User: The target is Cmr5, a CRISPR type III-B/RAMP module-associated protein from Chloroflexota, or possibly one domain of it. The binder is a nanobody.

Target sequence: MNPEHNLDYLAAQHAQAIVQSLKADPKKAENTLTKTLGVLQENGVYACFLYLYAREGETGESIVAKMLELFKSLQFPETPNASKKDEVLKYVAEKITADPPRLLLAKEALEQMLIYARYSAKAAQ

Starting design: QVQLQESGGGLVQAGGSLRLSCAASGNDFINLNMGWYRQAPGKERELVASIFVGGLTNYADSVKGRFTISRDNAKNTVYLQMNSLKPEDTAVYYCAAILLSEIRRRPPDDVGFSYWGQGTQVTVSS

How does this design sit on the target?

Reply: It lies against a helical surface. With residues numbered sequentially along each chain, not by an antibody scheme, Ile30 in CDR1 rests on target Tyr9. In CDR2, Phe52 covers target Tyr119, Ser120 and Ala123, Val53 meets Tyr9 and Ala12, and the backbone of residues 54 to 56 hydrogen-bonds to Gln16. In CDR3, Leu100, Ile103 and Arg104 gather around target Tyr116, with Arg104 also forming a salt bridge to Asp8. Binder Pro108, Val111 and Gly112 continue along the target from Arg118 to Ala123.

All structures and binding effects here are computed estimates, untested by experiment.

User: What happens with I30R, L56F and V111N together?

Reply: This design underperforms the start in silico. Arg30 only grazes target Tyr9, where isoleucine packed. Phe56 reaches target Val19 but loses the backbone hydrogen bond to Gln16. Asn111 keeps valine's contacts with target Tyr119, Lys122 and Ala123, though its polar amide may suit them less. No single replacement can be blamed, and the start remains the parent sequence.

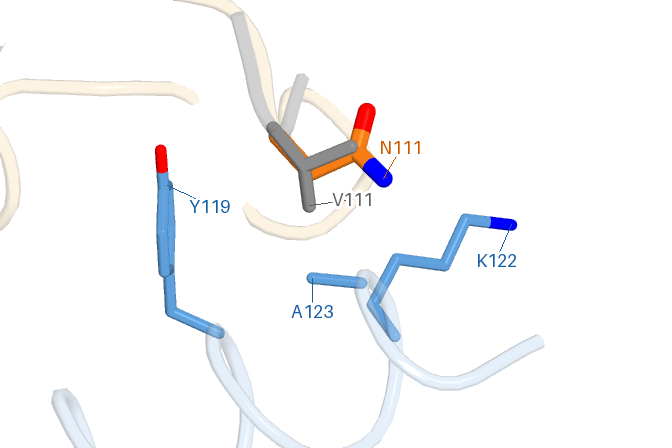
V111N beside target Tyr119, Lys122 and Ala123, with the old side chain gray, the new one orange and target residues blue. Only one of the repeated predictions is pictured each time, with dashes for its possible hydrogen bonds; the text follows the consensus of the predictions, so the two can differ.

User: What about I103M alone?

Reply: It is inferior by the score and is dropped. Methionine lies against target Tyr116 and Tyr119 just as isoleucine does, and binder Ile30 even gains contact with target Pro3. The contacts do not explain the loss, though a flexible chain may fit between the rings less firmly than a branched one.

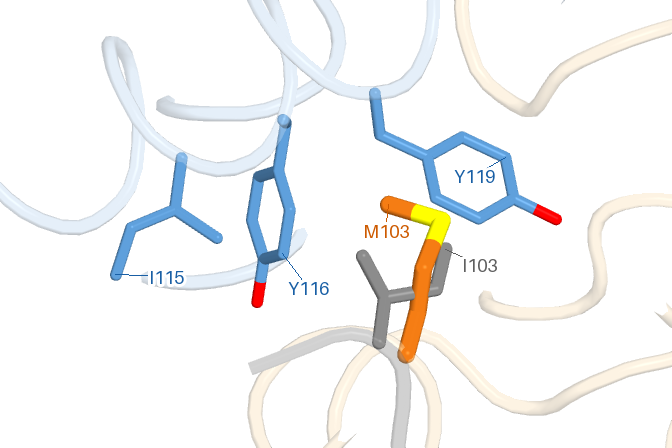
I103M with target Ile115, Tyr116 and Tyr119.

User: How do S101M and I103Q fare?

Reply: The pair is predicted to be very harmful and is discarded. No reliable binding arrangement emerges, so there are no new contacts to read. Glutamine brings a polar group to where Ile103 meets the two target tyrosines, while methionine adds bulk where Ser101 only brushes target Tyr116. Either could be responsible.

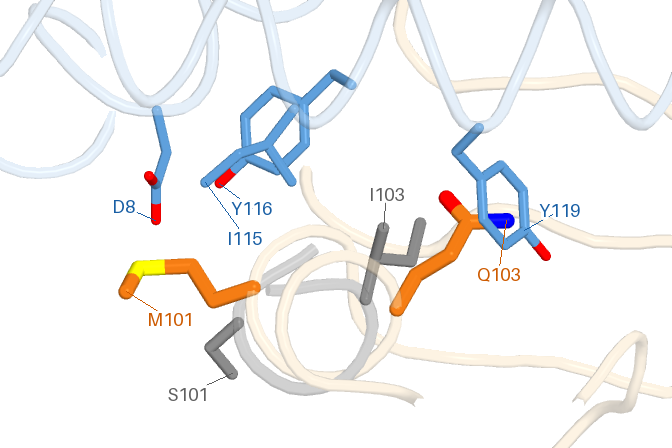
I103Q and S101M overlaid on the parent's pose, with target Asp8, Ile115, Tyr116 and Tyr119.

User: And L32P, V53P and I98V?

Reply: This design is far inferior by the score, so the parent sequence stands. Its placement on the target is uncertain. Of the original residues, only Val53 packs well, against target Tyr9 and Ala12; Leu32 has no steady contact and Ile98 skims target Tyr119. Proline restricts the backbone and removes an amide hydrogen, so the loops may be distorted.

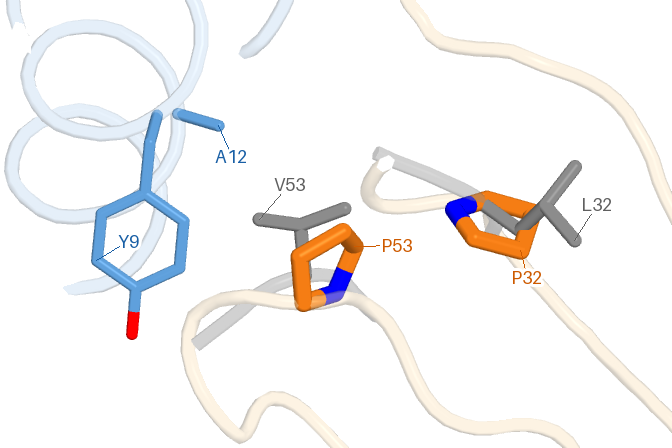
V53P and L32P overlaid on the parent's pose, with target Tyr9 and Ala12.

User: What do S101I and I103S do?

Reply: They underperform badly in silico and are not kept. The model cannot settle on a docked position. Serine is probably too small and polar to cover target Tyr116 and Tyr119 as Ile103 does, and isoleucine at 101 may crowd the loop. Their effects cannot be separated.

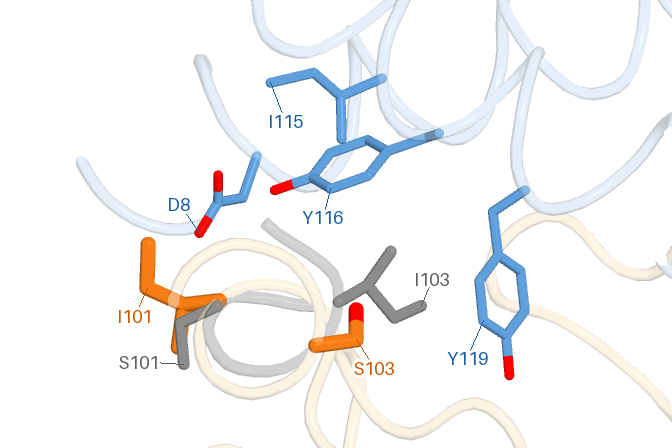
I103S and S101I overlaid on the parent's pose, with target Asp8, Ile115, Tyr116 and Tyr119.

User: What about D28L, I30R and F52L?

Reply: This design is superior by the score and becomes the parent sequence. Leu52 packs against target Gln16 and Ser120, giving up phenylalanine's contacts with Tyr119 and Ala123. New backbone hydrogen bonds link binder Val53 to target Gln16 and binder Leu100 to target Tyr116, so the smaller side chain may let the loops settle better. Arg30 now rests on target Tyr9, as isoleucine did, and position 28 makes no steady contact before or after. The credit belongs to the set, especially as I30R also appears in a design that underperforms.

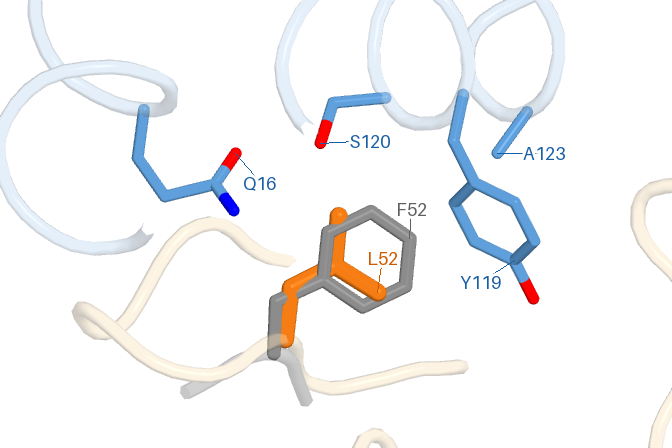
F52L with target Gln16, Tyr119, Ser120 and Ala123.

User: How do R30W, L52S and V111I compare with that parent?

Reply: They are predicted to be strongly harmful and are left behind. No trustworthy complex forms in the model. Tryptophan puts a large ring where Arg30 meets target Tyr9, serine removes most of the surface Leu52 offers to Gln16 and Ser120, and isoleucine enlarges Val111 beside Tyr119, Lys122 and Ala123. Crowding and lost packing are both plausible.

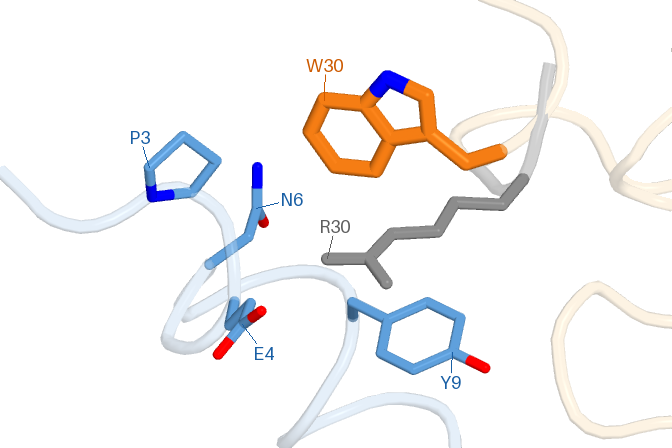
R30W overlaid on the parent's pose, with target Pro3, Glu4, Asn6 and Tyr9.

User: What does L100N do on its own?

Reply: It is far inferior by the score, and leucine stays. Leu100 packs against target Asp8, Ala12 and Tyr116, bridging two stretches of the target chain, whereas the asparagine design has no dependable pose. Asparagine is similar in size but polar, which suggests this spot needs a hydrophobic side chain.

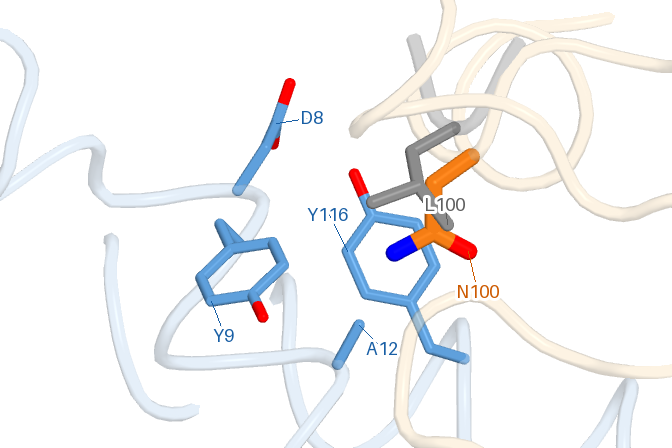
L100N overlaid on the parent's pose, with target Asp8, Tyr9, Ala12 and Tyr116.

User: And N31T with R104K?

Reply: The pair underperforms severely in silico and is set aside. Its docking is unresolved. Asn31 only grazes target Asp8 and Tyr9, but Arg104 forms the salt bridge to Asp8, hydrogen-bonds to Tyr116 and lies along Gln112, Ile115 and Tyr116. Lysine keeps the charge but lacks arginine's flat group of hydrogen-bond donors. That makes R104K the likelier cause, although it is not isolated.

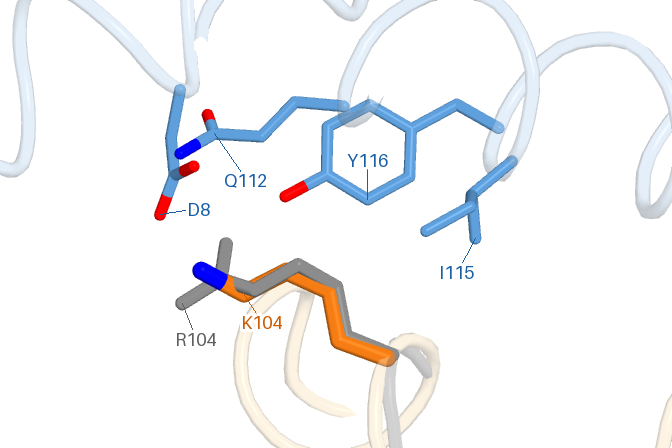
R104K with target Asp8, Gln112, Ile115 and Tyr116.

User: What comes of L56V and V111E?

Reply: They are predicted to be harmful, so the parent sequence is unchanged. Leu56 touches target Gln16 and Val19 in the parent, while the shorter valine reaches only Gln16. Glu111 gains a salt bridge to target Lys122 but loses the backbone hydrogen bond to Tyr119 and the packing on Tyr119 and Ala123. The new charge pair apparently cannot offset the combined losses.

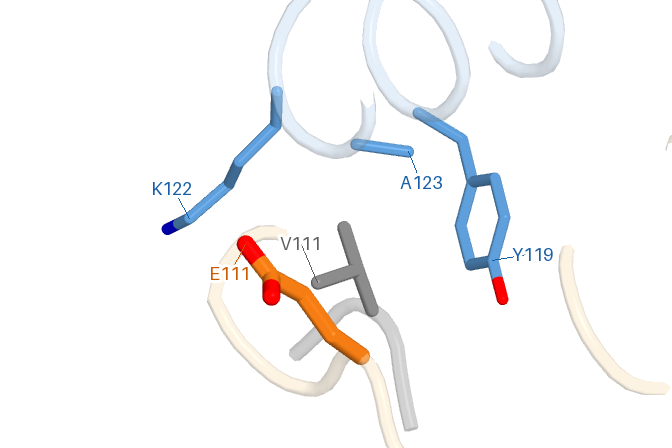
V111E with target Tyr119, Lys122 and Ala123.

User: What about D110Y?

Reply: It outperforms the parent sequence in silico and is carried forward. Tyrosine, like the aspartate before it, makes only glancing contact with target Tyr119. The gain appears nearby, where binder Pro108 forms a backbone hydrogen bond to target Arg118. The benefit may therefore be indirect, through the shape of CDR3.

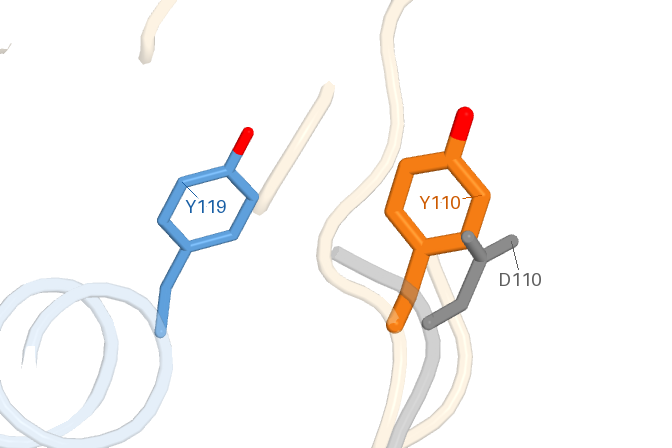
D110Y with target Tyr119.

User: How does S101G fare?

Reply: It is predicted to be very harmful, and serine is retained. Ser101 only brushes target His5, Asp8 and Tyr116, yet with glycine the model finds no convincing fit. Such light contacts do not explain this; serine may support a loop shape that flexible glycine cannot hold. This sensitivity also means the earlier paired losses cannot simply be assigned to position 103.

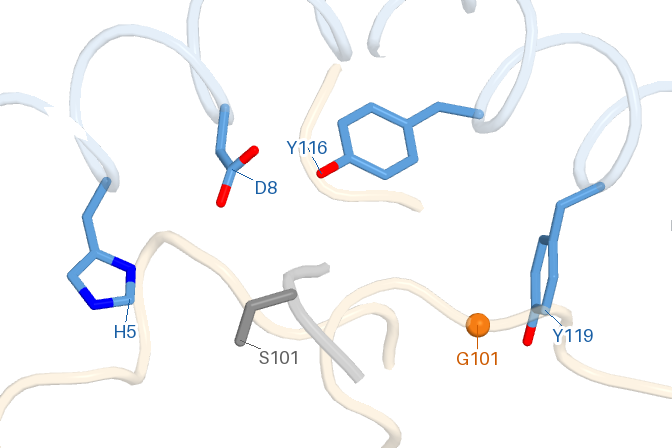
S101G overlaid on the parent's pose, with target His5, Asp8, Tyr116 and Tyr119.

User: What happens with R30I, E102D and Y110D?

Reply: This design is far inferior by the score and is not adopted. Its position on the target is poorly defined. It gives up Arg30, which in this parent packs on target Met1 and Tyr9 and hydrogen-bonds to Asn6, and it undoes the favorable D110Y. Yet the starting design docks with both Ile30 and Asp110, so the surrounding sequence or E102D probably matters too, even though Glu102 has no steady target contact.

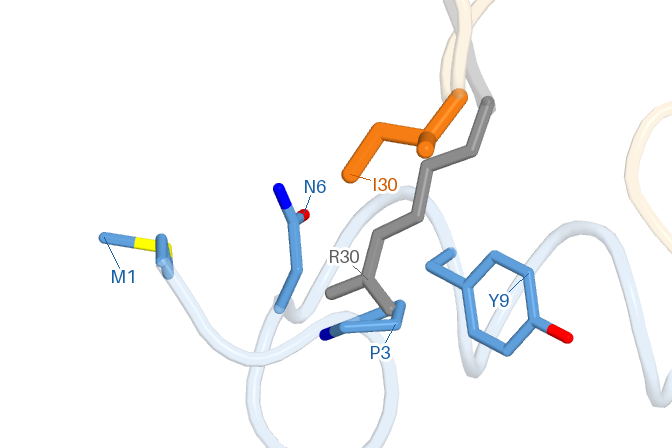
R30I with target Met1, Pro3, Asn6 and Tyr9.

User: And N31L with L32Y?

Reply: The pair is predicted to be helpful and enters the parent sequence. Asn31 hydrogen-bonds to the backbone of target His5 in the previous parent; Leu31 instead packs against His5 and Tyr9. Nonpolar contact with these rings may outweigh both that lost bond and the loss of binder Leu100's backbone bond to target Tyr116. Neither residue at 32 holds a steady contact, though tyrosine could contribute indirectly.

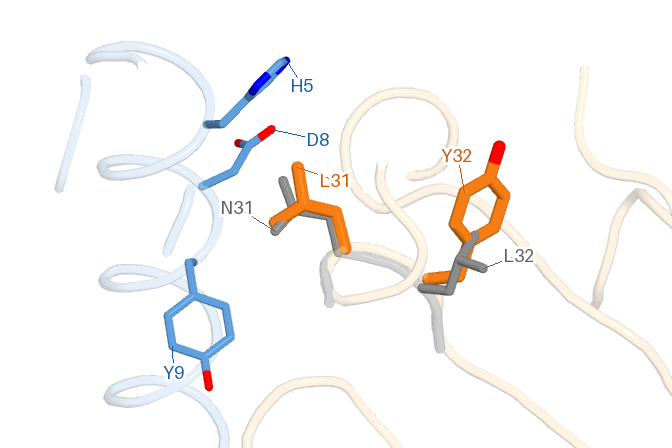
N31L and L32Y with target His5, Asp8 and Tyr9.

User: What does I103L do?

Reply: It underperforms in silico, so isoleucine stays. Both side chains pack against target Tyr116 and Tyr119, leaving the loss unexplained by contacts alone. Together with the methionine result, it suggests that isoleucine's branch near the backbone matters beyond simple hydrophobicity.

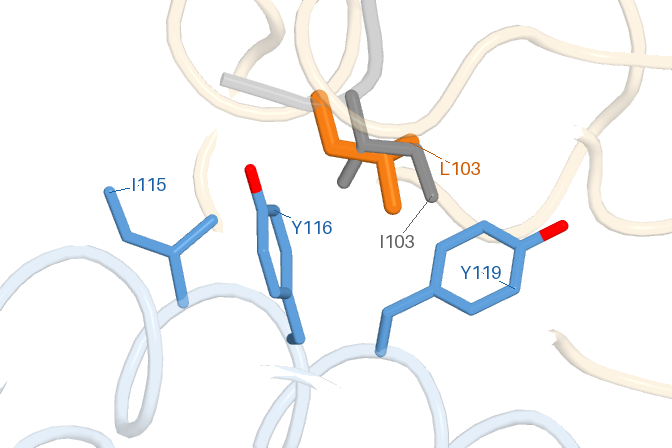
I103L with target Ile115, Tyr116 and Tyr119.

User: Which design is best overall?

Reply: The one carrying D28L, I30R, N31L, L32Y, F52L and D110Y. It is far superior to the start by the score, and its interface is predicted with confidence.

Final design: QVQLQESGGGLVQAGGSLRLSCAASGNLFRLYNMGWYRQAPGKERELVASILVGGLTNYADSVKGRFTISRDNAKNTVYLQMNSLKPEDTAVYYCAAILLSEIRRRPPDYVGFSYWGQGTQVTVSS

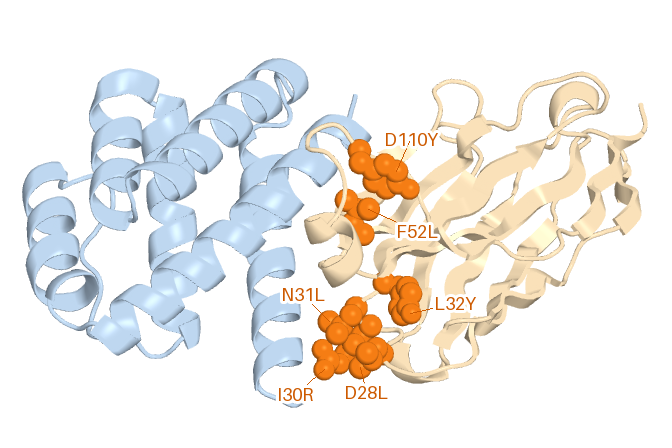
The whole final complex, with the target pale blue, the binder pale orange and side chains that differ from the start as orange spheres.

User: What does this target want from a binder?

Reply: The predictions favor a hydrophobic CDR3 surface around target Tyr116 and Tyr119, with leucine at 100 and specifically isoleucine at 103. Beside them, binder Arg104 pairs with target Asp8, and Pro108, Val111 and Gly112 make backbone hydrogen bonds to target Arg118 or Tyr119. Serine at 101 and tyrosine at 110 are favored despite little direct contact.

In CDR2, the favored design has aliphatic side chains, Leu52, Val53 and Leu56, around target Gln16. In CDR1, Leu28 and Leu31 meet target His5, Leu31 also covers Tyr9, and Arg30 reaches Met1. These preferences come from grouped replacements and are less certain individually.

The predictions argue against asparagine at 100, glycine at 101, and methionine or leucine at 103. With less certainty, they also discourage lysine at 104, prolines at 32 and 53, and trading the packing of Val111 for a salt bridge.